# Fitting a nanobody to the helical face of a DUF4404 protein

A helical surface that mixes greasy and charged side chains poses a double problem: a binder must cover the nonpolar atoms while leaving each charge with water or a suitable partner. The target here, a DUF4404 family protein from a Verrucomicrobiota bacterium, presents such a surface to a 121-residue nanobody. All structures and outcomes below come from computation, and none has been measured.

Target sequence: MRLSFIRELRQTMIQETIKQIESRIENSESLPPERRNELLGLLAKLQSETRELAKTHNDQAQSIVGFTQIATHEATRSQRDARLVKLASQGLRQSVEEFEASHPKLAQIVNTISTTLSNSGI

Starting nanobody: QVQLVESGGGLVQAGGSLRLSCAASGYTSSLNAMGWFRQAPGKEREGVAAMFMWDGRTLYADSVKGRFTISRDKGKNTVYLQMDSLKPEDTATYYCAAFDGPIFEIDNLHWGQGTQVTVSS

Predicted starting complex, target first:
């Protein structure tokens, strides 16, 4: 199986998943407008950082984006489950732990997203 | 389990055309992507074309760009591969592939049984 075709497939799926997260946030009625705008700005930065990370750490980029999607879903659903929000946010923070030294900008963006989503249930 | 049924393979002279089809069933949600891979005897299976089912965007291997076109029926999980300007090196078993899993499992594709395409000079 040719790696360049599969790699391009993976990168496209990662980037599309981020667009789906953005759409979920844009259409959410449970998020205050200022919180929504903050998250959209963070997701734009996440898209850029995960595109670069995926060149060398594709599996980890998939984990980061996957946990972001789960955390966003749980933070924006009409009947929130606080335990699931907490678990998804912890998974998101853990997904970037190994990159805190090597990719501090990515780690900061992910941790800020995690905190912002955890606080949106107020 | 996703089930894929290919059809449309056959024997064709160089410069000719063929159209392959693949129908998907048995998936638990909307499929994320469908596509075509091929394998010639003694060679590795290689990607040919793919379509992302949410927006219809396409991906092609460089060796087939401009000659092959992937398409779909609207509202159905059926994809087609129109193969034009066929060359003897396009001779292979062509496999339909589909992905319906979470982003973590993109490498876990579902495969059809394959259809033979033979291009004679």
């Amino acid at each position: 199986m040719r790696l360049s075709f599969i790699r391009e497939l993976r990168q496209t799926m990662i980037q599309e998943t981020i667009k789906q997260i953005e759409s979920r946030i844009e259409n959410s009625e449970s998020l205050p407008p200022e919180r929504r705008n903050e998250l959209l700005g963070l997701l734009a930065k996440l898209q850029s950082e995960t595109r670069e990370l995926a060149k060398t750490h594709n599996d980890q980029a998939q984990s980061i984006v996957g946990f972001t999607q789960i955390a966003t879903h749980e933070a924006t659903r009409s009947q929130r489950d606080a335990r699931l929000v907490k678990l998804a946010s912890q998974g998101l923070r853990q997904s970037v732990e190994e990159f805190e030294a090597s990719h501090p900008k990515l780690a900061q963006i992910v941790n800020t997203i995690s905190t912002t989503l955890s606080n949106s249930g107020i | 389990q996703v089930q894929l049924v290919e059809s449309g393979g056959g024997l064709v002279q160089a410069g000719g055309s063929l159209r392959l089809s693949c129908a998907a069933s048995g998936y638990t949600s909307s499929l994320n992507a469908m596509g075509w891979f091929r394998q010639a005897p003694g060679k590795e299976r290689e990607g040919v074309a793919a379509m992302f089912m949410w927006d219809g965007r396409t991906l092609y291997a460089d060796s087939v760009k401009g000659r092959f076109t992937i398409s779909r029926d609207k509202g159905k999980n059926t994809v087609y591969l129109q193969m034009d300007s066929l060359k003897p090196e396009d001779t292979a078993t062509y496999y339909c592939a589909a992905f319906d899993g979470p982003i973590f499992e993109i490498d876990n594709l579902h495969w059809g049984q394959g259809t033979q395409v033979t291009v004679s000079s």

Numbering runs sequentially along each chain, with no antibody scheme. Target residues are always marked as such, and all others belong to the binder. At the start, the binder's three loops (CDR1, CDR2 and CDR3) and part of its framework lie mainly against the helix bearing target F5, L9, R10, M13 and E16. Each trial is compared with the current lead, initially the starting design.

## Trial 1

Problem: How is the thermodynamic favourability of binding affected by I106→E in CDR3?

Solution: It is predicted to go down. I106 rests against target L9, R10 and M13, whereas the glutamate variant cannot be placed reliably. Although glutamate could in principle pair with the arginine, putting a charge beside two nonpolar side chains probably costs more than it returns.

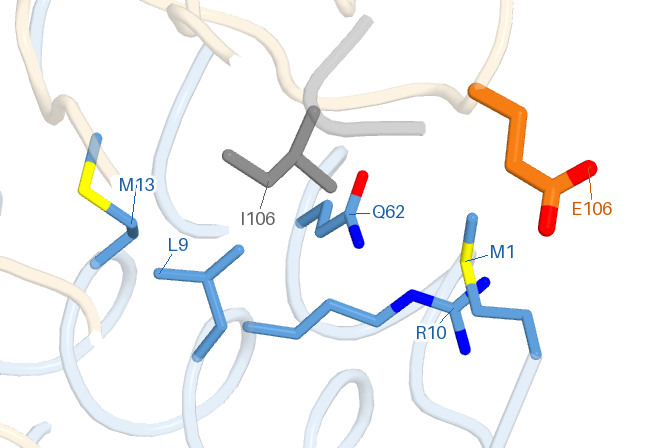
I106→E near target M1, L9, R10, M13 and Q62, with the variant laid onto the earlier pose (old side chain gray, new one orange, target residues blue). Only one of the repeated predictions is pictured each time, with dashes for its possible hydrogen bonds; the text counts only contacts that most of the models share.

## Trial 2

Problem: Is the F52→H/F104→Y/I106→T variant a stronger binder?

Solution: No, it is predicted to be weaker. In the current lead, F52 of CDR2 covers target L9, T12 and M13, F104 of CDR3 meets target G66, and I106 shares part of F52's patch. The variant has no dependable pose. All three edits add polarity, which may suit this surface poorly, but their effects cannot be separated.

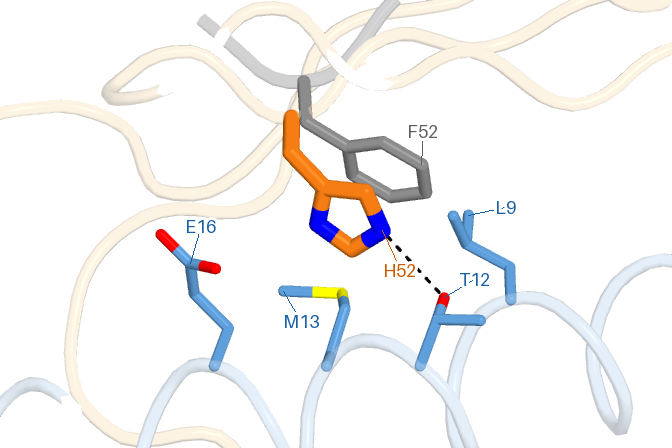
F52→H beside target L9, T12, M13 and E16.

## Trial 3

Problem: Does L59→I/F99→W/F104→W make this nanobody a better binder?

Solution: No, it is modelled as a worse one. L59 of CDR2 lies on target F5, E8 and L9, while F99 and F104 of CDR3 touch target M13 and G66 respectively. Altered branching or bulkier rings might spoil these fits, but the variant's placement is too uncertain to tell.

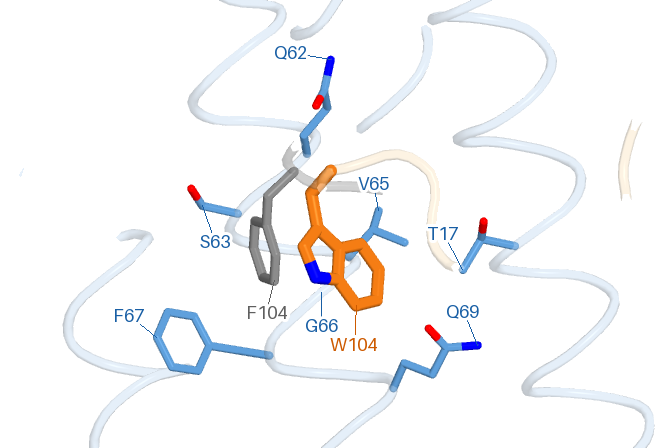
F104→W among target T17, Q62, G66, F67 and Q69.

## Trial 4

Problem: What is the binding outcome of F99→L?

Solution: A predicted reduction. The F99 ring sits against target M13, and with leucine no clear binding arrangement emerges. Leucine is also nonpolar, so greasiness alone seems insufficient here; its branched shape may fit the methionine poorly.

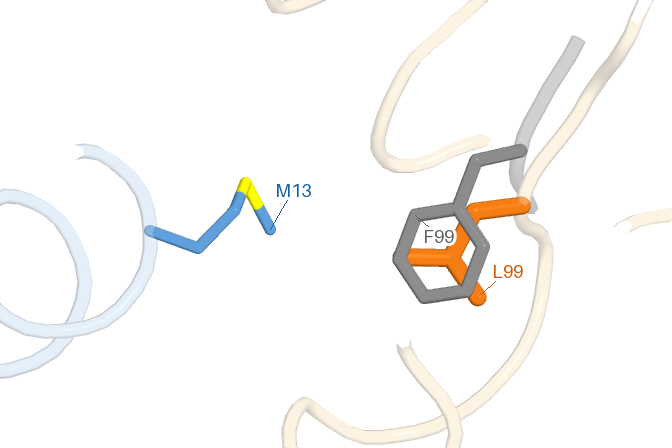
F99→L next to target M13.

## Trial 5

Problem: How does I103→N in CDR3 affect the thermodynamic favourability of binding?

Solution: It is essentially unaffected in the prediction, so the current lead stays. I103 presses on target M13 and I14, while asparagine only grazes target R10, N58 and Q62. The binder shifts: F99 and F104 move onto target L9, and I106 leaves target M13. The new packing may offset what is lost.

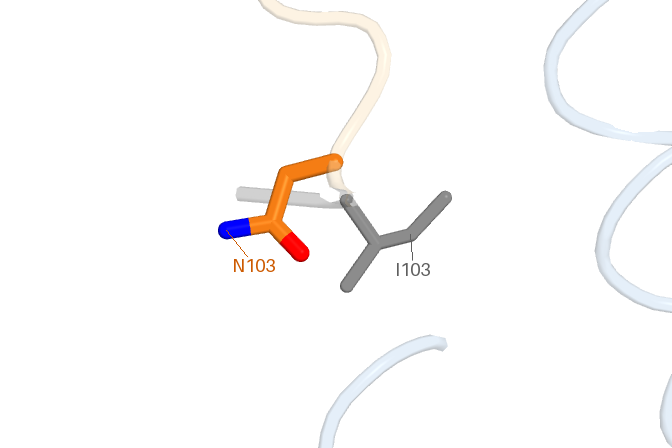
I103→N, with the old binder laid onto the new pose and no target residue near enough to draw.

## Trial 6

Problem: Is the L59→G variant a stronger binder?

Solution: No, it is expected to bind more weakly. Glycine removes the side chain that covers target F5, E8 and L9, and no trustworthy pose remains. Lost nonpolar contact is a likely cause, perhaps along with a floppier backbone.

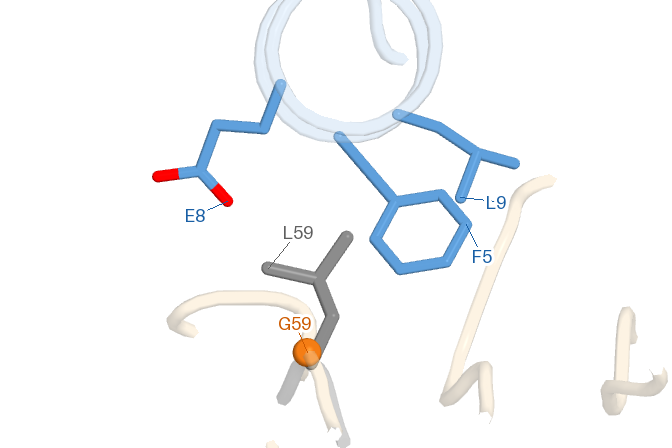
L59→G beside target F5, E8 and L9.

## Trial 7

Problem: Does W54→G/F99→Q/D107→E make for a better binder?

Solution: No, it is computed to be about the same, and the edits are not kept. In CDR2, W54 touches target M13 and E16 and hydrogen-bonds to the latter; glycine offers only a backbone hydrogen bond to that glutamate. Q99 still lies against target M13, but CDR3's E107 loses the salt bridge that D107 makes with target R10.

The pose shifts, bringing possible compensation: N32 hydrogen-bonds to target Q20, D55 pairs with target K19, and R57 meets target T12.

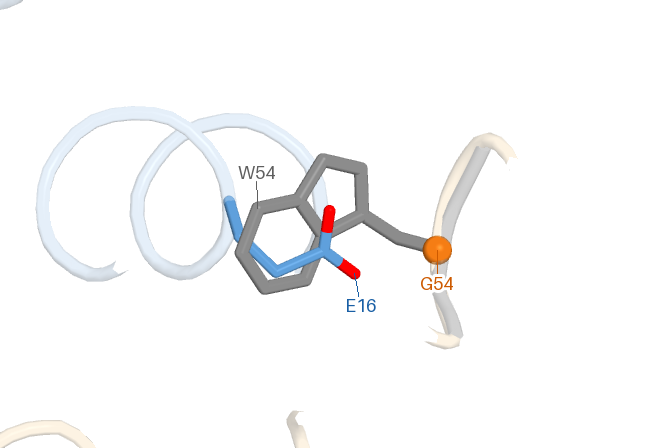
W54→G near target E16, with the old binder laid onto the new pose.

## Trial 8

Problem: What is the binding outcome of A33→V/I103→F/I106→L?

Solution: A large predicted improvement, and this variant becomes the current lead. Where I103 touches target M13 and I14, F103 spans target I14, T17, Q62, V65 and G66, bridging two helical stretches. V33 in CDR1 brushes target L9 and M13, where alanine makes no steady contact. L106 leaves the isoleucine's patch for target M1, and F104 moves from target G66 to target I6 and L9.

The gain comes despite the loss of D107's salt bridge. The broad ring at 103 is a plausible cause, but the three edits are tested only together.

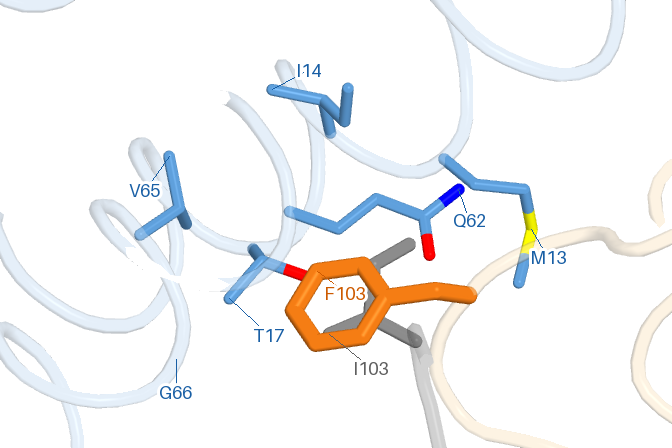
I103→F among target M13, I14, T17, Q62, V65 and G66.

## Trial 9

Problem: How is the thermodynamic favourability of binding affected by L59→A/F103→H/L106→F?

Solution: It is predicted to fall steeply. Alanine shortens the side chain covering target F5, E8 and L9, histidine makes the bridging ring smaller and more polar, and phenylalanine adds bulk where L106 meets target M1. Any of these could contribute, and the variant yields no reliable structure to decide among them.

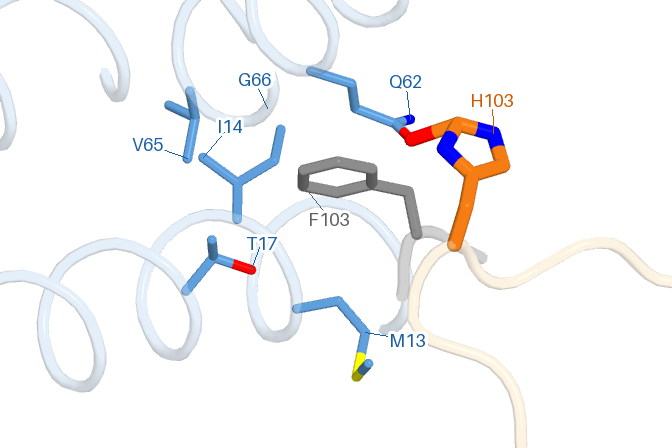
F103→H near target I14, T17, Q62, V65 and G66.

## Trial 10

Problem: Is the N32→D/L59→V/F103→T variant a stronger binder?

Solution: No, it is modelled as far weaker. Aspartate introduces a charge where N32 of CDR1 touches target M13, while valine and threonine shrink two side chains that cover much target surface. The variant's position is unresolved, so lost packing and a poorly placed charge remain inferences.

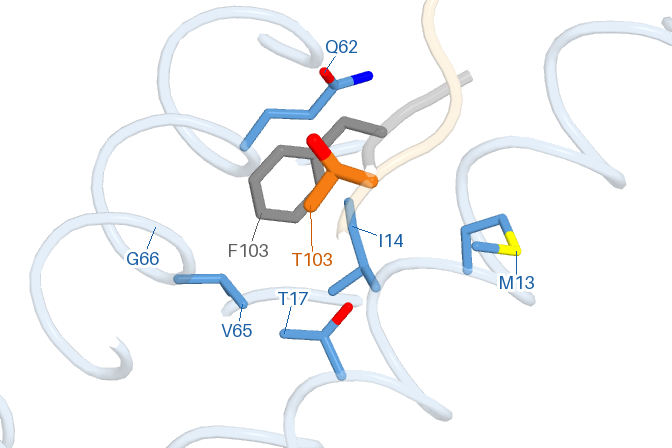
F103→T near target I14, T17, Q62, V65 and G66.

## Trial 11

Problem: Does L59→P make the current lead a better binder?

Solution: No, a worse one by prediction. Proline keeps the contact with target F5 but gives up target E8 and L9. Framework residues F37, E44 and R45 also let go of target M1, although L106 gains target I6. As with glycine, the replacement seems to lack leucine's reach.

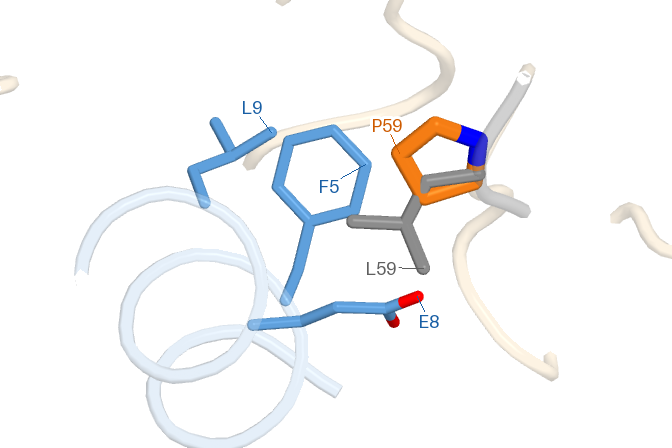
L59→P beside target F5, E8 and L9.

## Trial 12

Problem: What is the binding outcome of S30→G/W54→G/F103→Y?

Solution: A computed reduction. G30 in CDR1 skims target Q20, where serine has no steady partner. G54 trades tryptophan's packing on target M13 and E16 for a backbone hydrogen bond to that glutamate. Y103 lies on target Q62, S63 and G66, losing target I14, T17 and V65.

New hydrogen bonds from N32 to target T17 and Q20 apparently fail to repay the lost packing, though no single edit can be blamed.

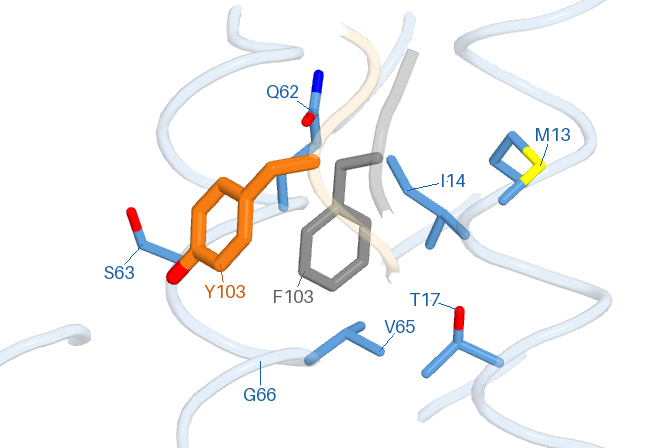
F103→Y among target I14, T17, Q62, S63, V65 and G66.

## Trial 13

Problem: How does A50→M in CDR2 affect the thermodynamic favourability of binding?

Solution: It drops sharply in the prediction. A50 makes only glancing contact with target F5 and L9, which might look like room to fill, yet the methionine variant finds no convincing pose. The space is probably too tight for a long side chain.

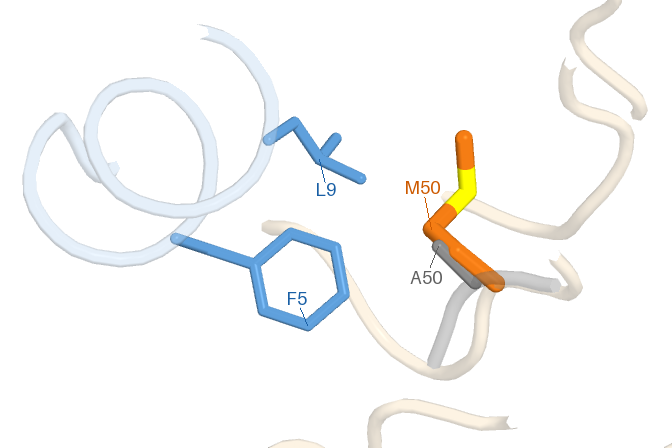
A50→M facing target F5 and L9.

## Trial 14

Problem: Is the N32→I variant a stronger binder?

Solution: No, it is predicted to be weaker. Both side chains touch target M13. Nearby, V33 and F52 gain contact with that methionine and W54 loses it, while R45 leaves target M1 and F104 leaves target I6. These mixed changes do not clearly explain the result.

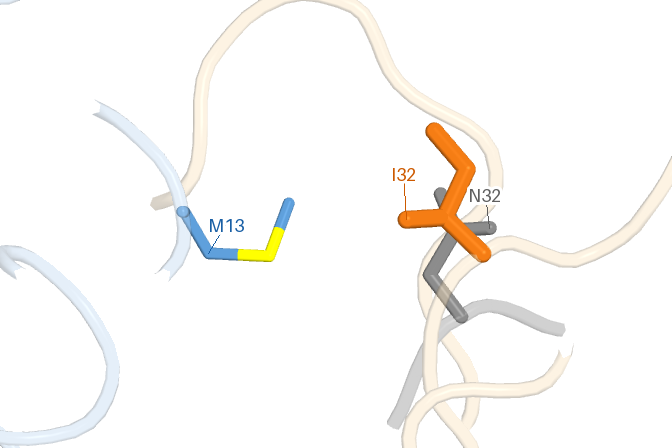
N32→I next to target M13.

## Trial 15

Problem: Does D55→S in CDR2 make this nanobody a better binder?

Solution: Yes, it is predicted to, and the edit joins the current lead. D55 has no steady target contact, whereas serine hydrogen-bonds to target E16. F52 gains target M13 and E16, W54 moves from those residues to target K19, and R57 loses its salt bridge with target E16. A small neutral donor plausibly suits this glutamate better than another negative charge does.

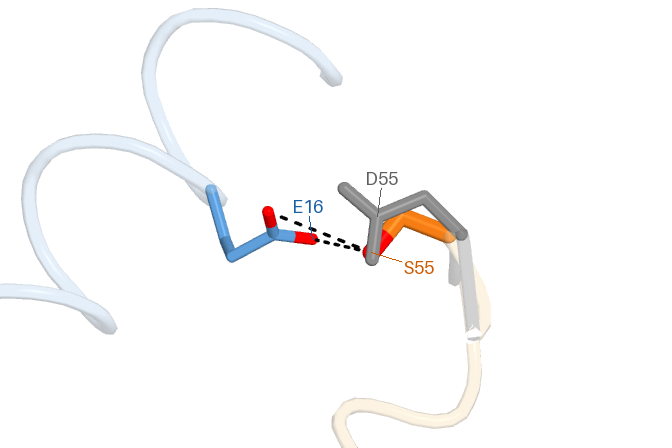
D55→S near target E16, with the old binder laid onto the new pose.

## Trial 16

Problem: What is the binding outcome of E105→R in CDR3?

Solution: A modelled improvement, which is carried forward. E105 forms a salt bridge with target R10 but also sits near the like charge of target D59. Arginine pairs with that aspartate instead, probably turning repulsion into attraction. F103 also leaves target Q62 and gains target S63, F67 and I70, which may help.

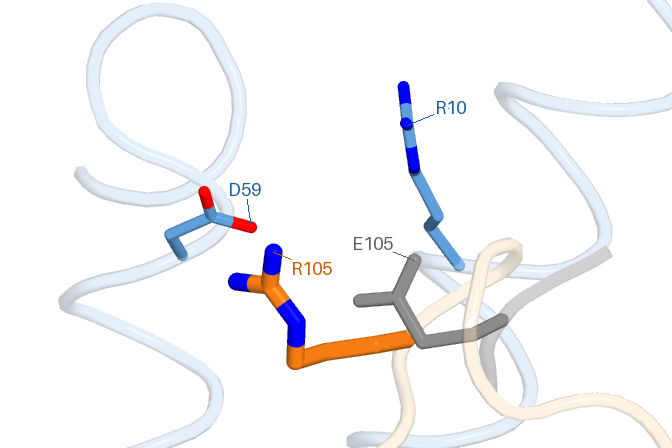
E105→R with target R10 and D59.

## Trial 17

Problem: How is the thermodynamic favourability of binding affected by R57→K in CDR2?

Solution: It is expected to go down. R57 rests on target T12 and hydrogen-bonds to target Q15. Lysine touches target T12 and E16 but lacks that bond, and F103 slips from target F67 and I70 back to target Q62. Since the charge is unchanged, arginine's reach and hydrogen-bonding geometry may be what matter.

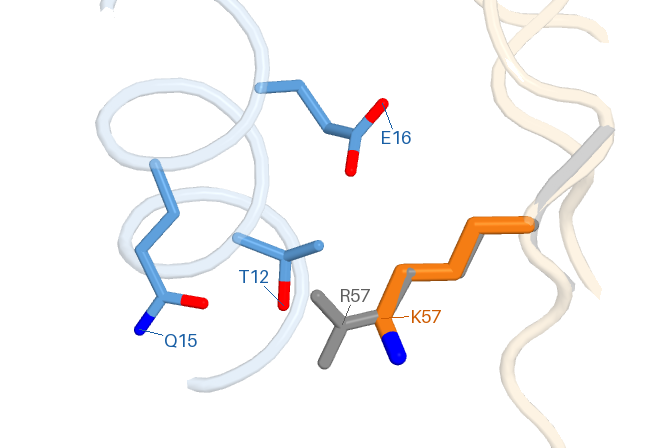
R57→K beside target T12, Q15 and E16.

## Trial 18

Problem: Is the F104→L variant a stronger binder?

Solution: No, it is computed to be weaker. Leucine keeps the ring's contacts with target L9, R10 and M13, and adds backbone hydrogen bonds to target R10 and Q62. Its neighbour F103, however, loses target G66, F67 and I70. The ring at 104 may help hold the loop where F103 can reach that patch.

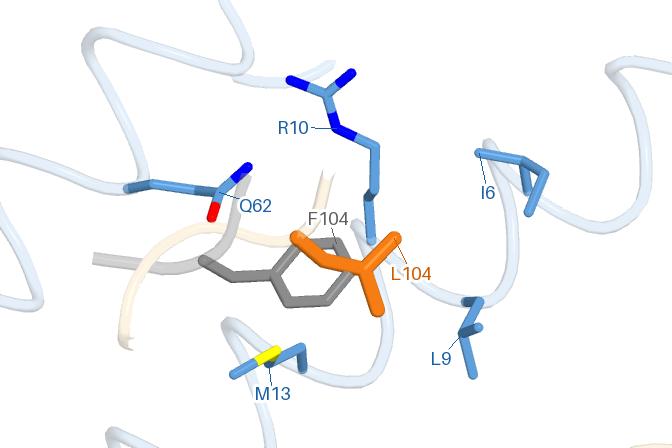
F104→L among target I6, L9, R10, M13 and Q62.

## The resulting design and what the target wants

The best design is the lead from trial 16, which carries A33→V/D55→S/I103→F/E105→R/I106→L. It has a confidently modelled interface and is predicted to bind far better than the start.

Final nanobody: QVQLVESGGGLVQAGGSLRLSCAASGYTSSLNVMGWFRQAPGKEREGVAAMFMWSGRTLYADSVKGRFTISRDKGKNTVYLQMDSLKPEDTATYYCAAFDGPFFRLDNLHWGQGTQVTVSS

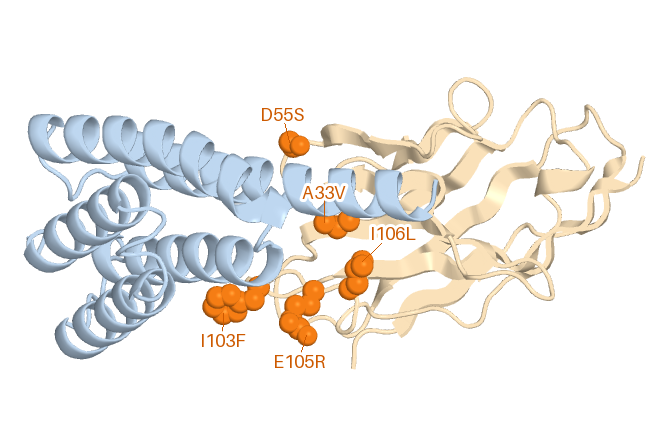
The whole final complex, with the target pale blue, the binder pale orange and the side chains that differ from the start as orange spheres.

The predictions favour broad nonpolar cover for the target's first helix: leucine at 59 over target F5 and L9, phenylalanines at 52 and 104 around target L9 and M13, and F37 and L106 against target I6. Phenylalanine at 103, which arrives together with V33 and L106, extends that cover to target G66, F67 and I70.

Around this core, they favour matched polar partners: serine at 55 for target E16, arginine at 57 for target Q15, and arginine at 105 for target D59. Framework E44 pairs with target R2.

They disfavour a long side chain at 50, a shortened one at 59, a negative charge at 106 and isoleucine at 32. Replacements for F103 also fare worse, though they are tried only alongside other edits. Even mild swaps, leucine at 99 or 104 and lysine at 57, lower predicted binding, which suggests that this target selects for side-chain shape as well as charge and greasiness.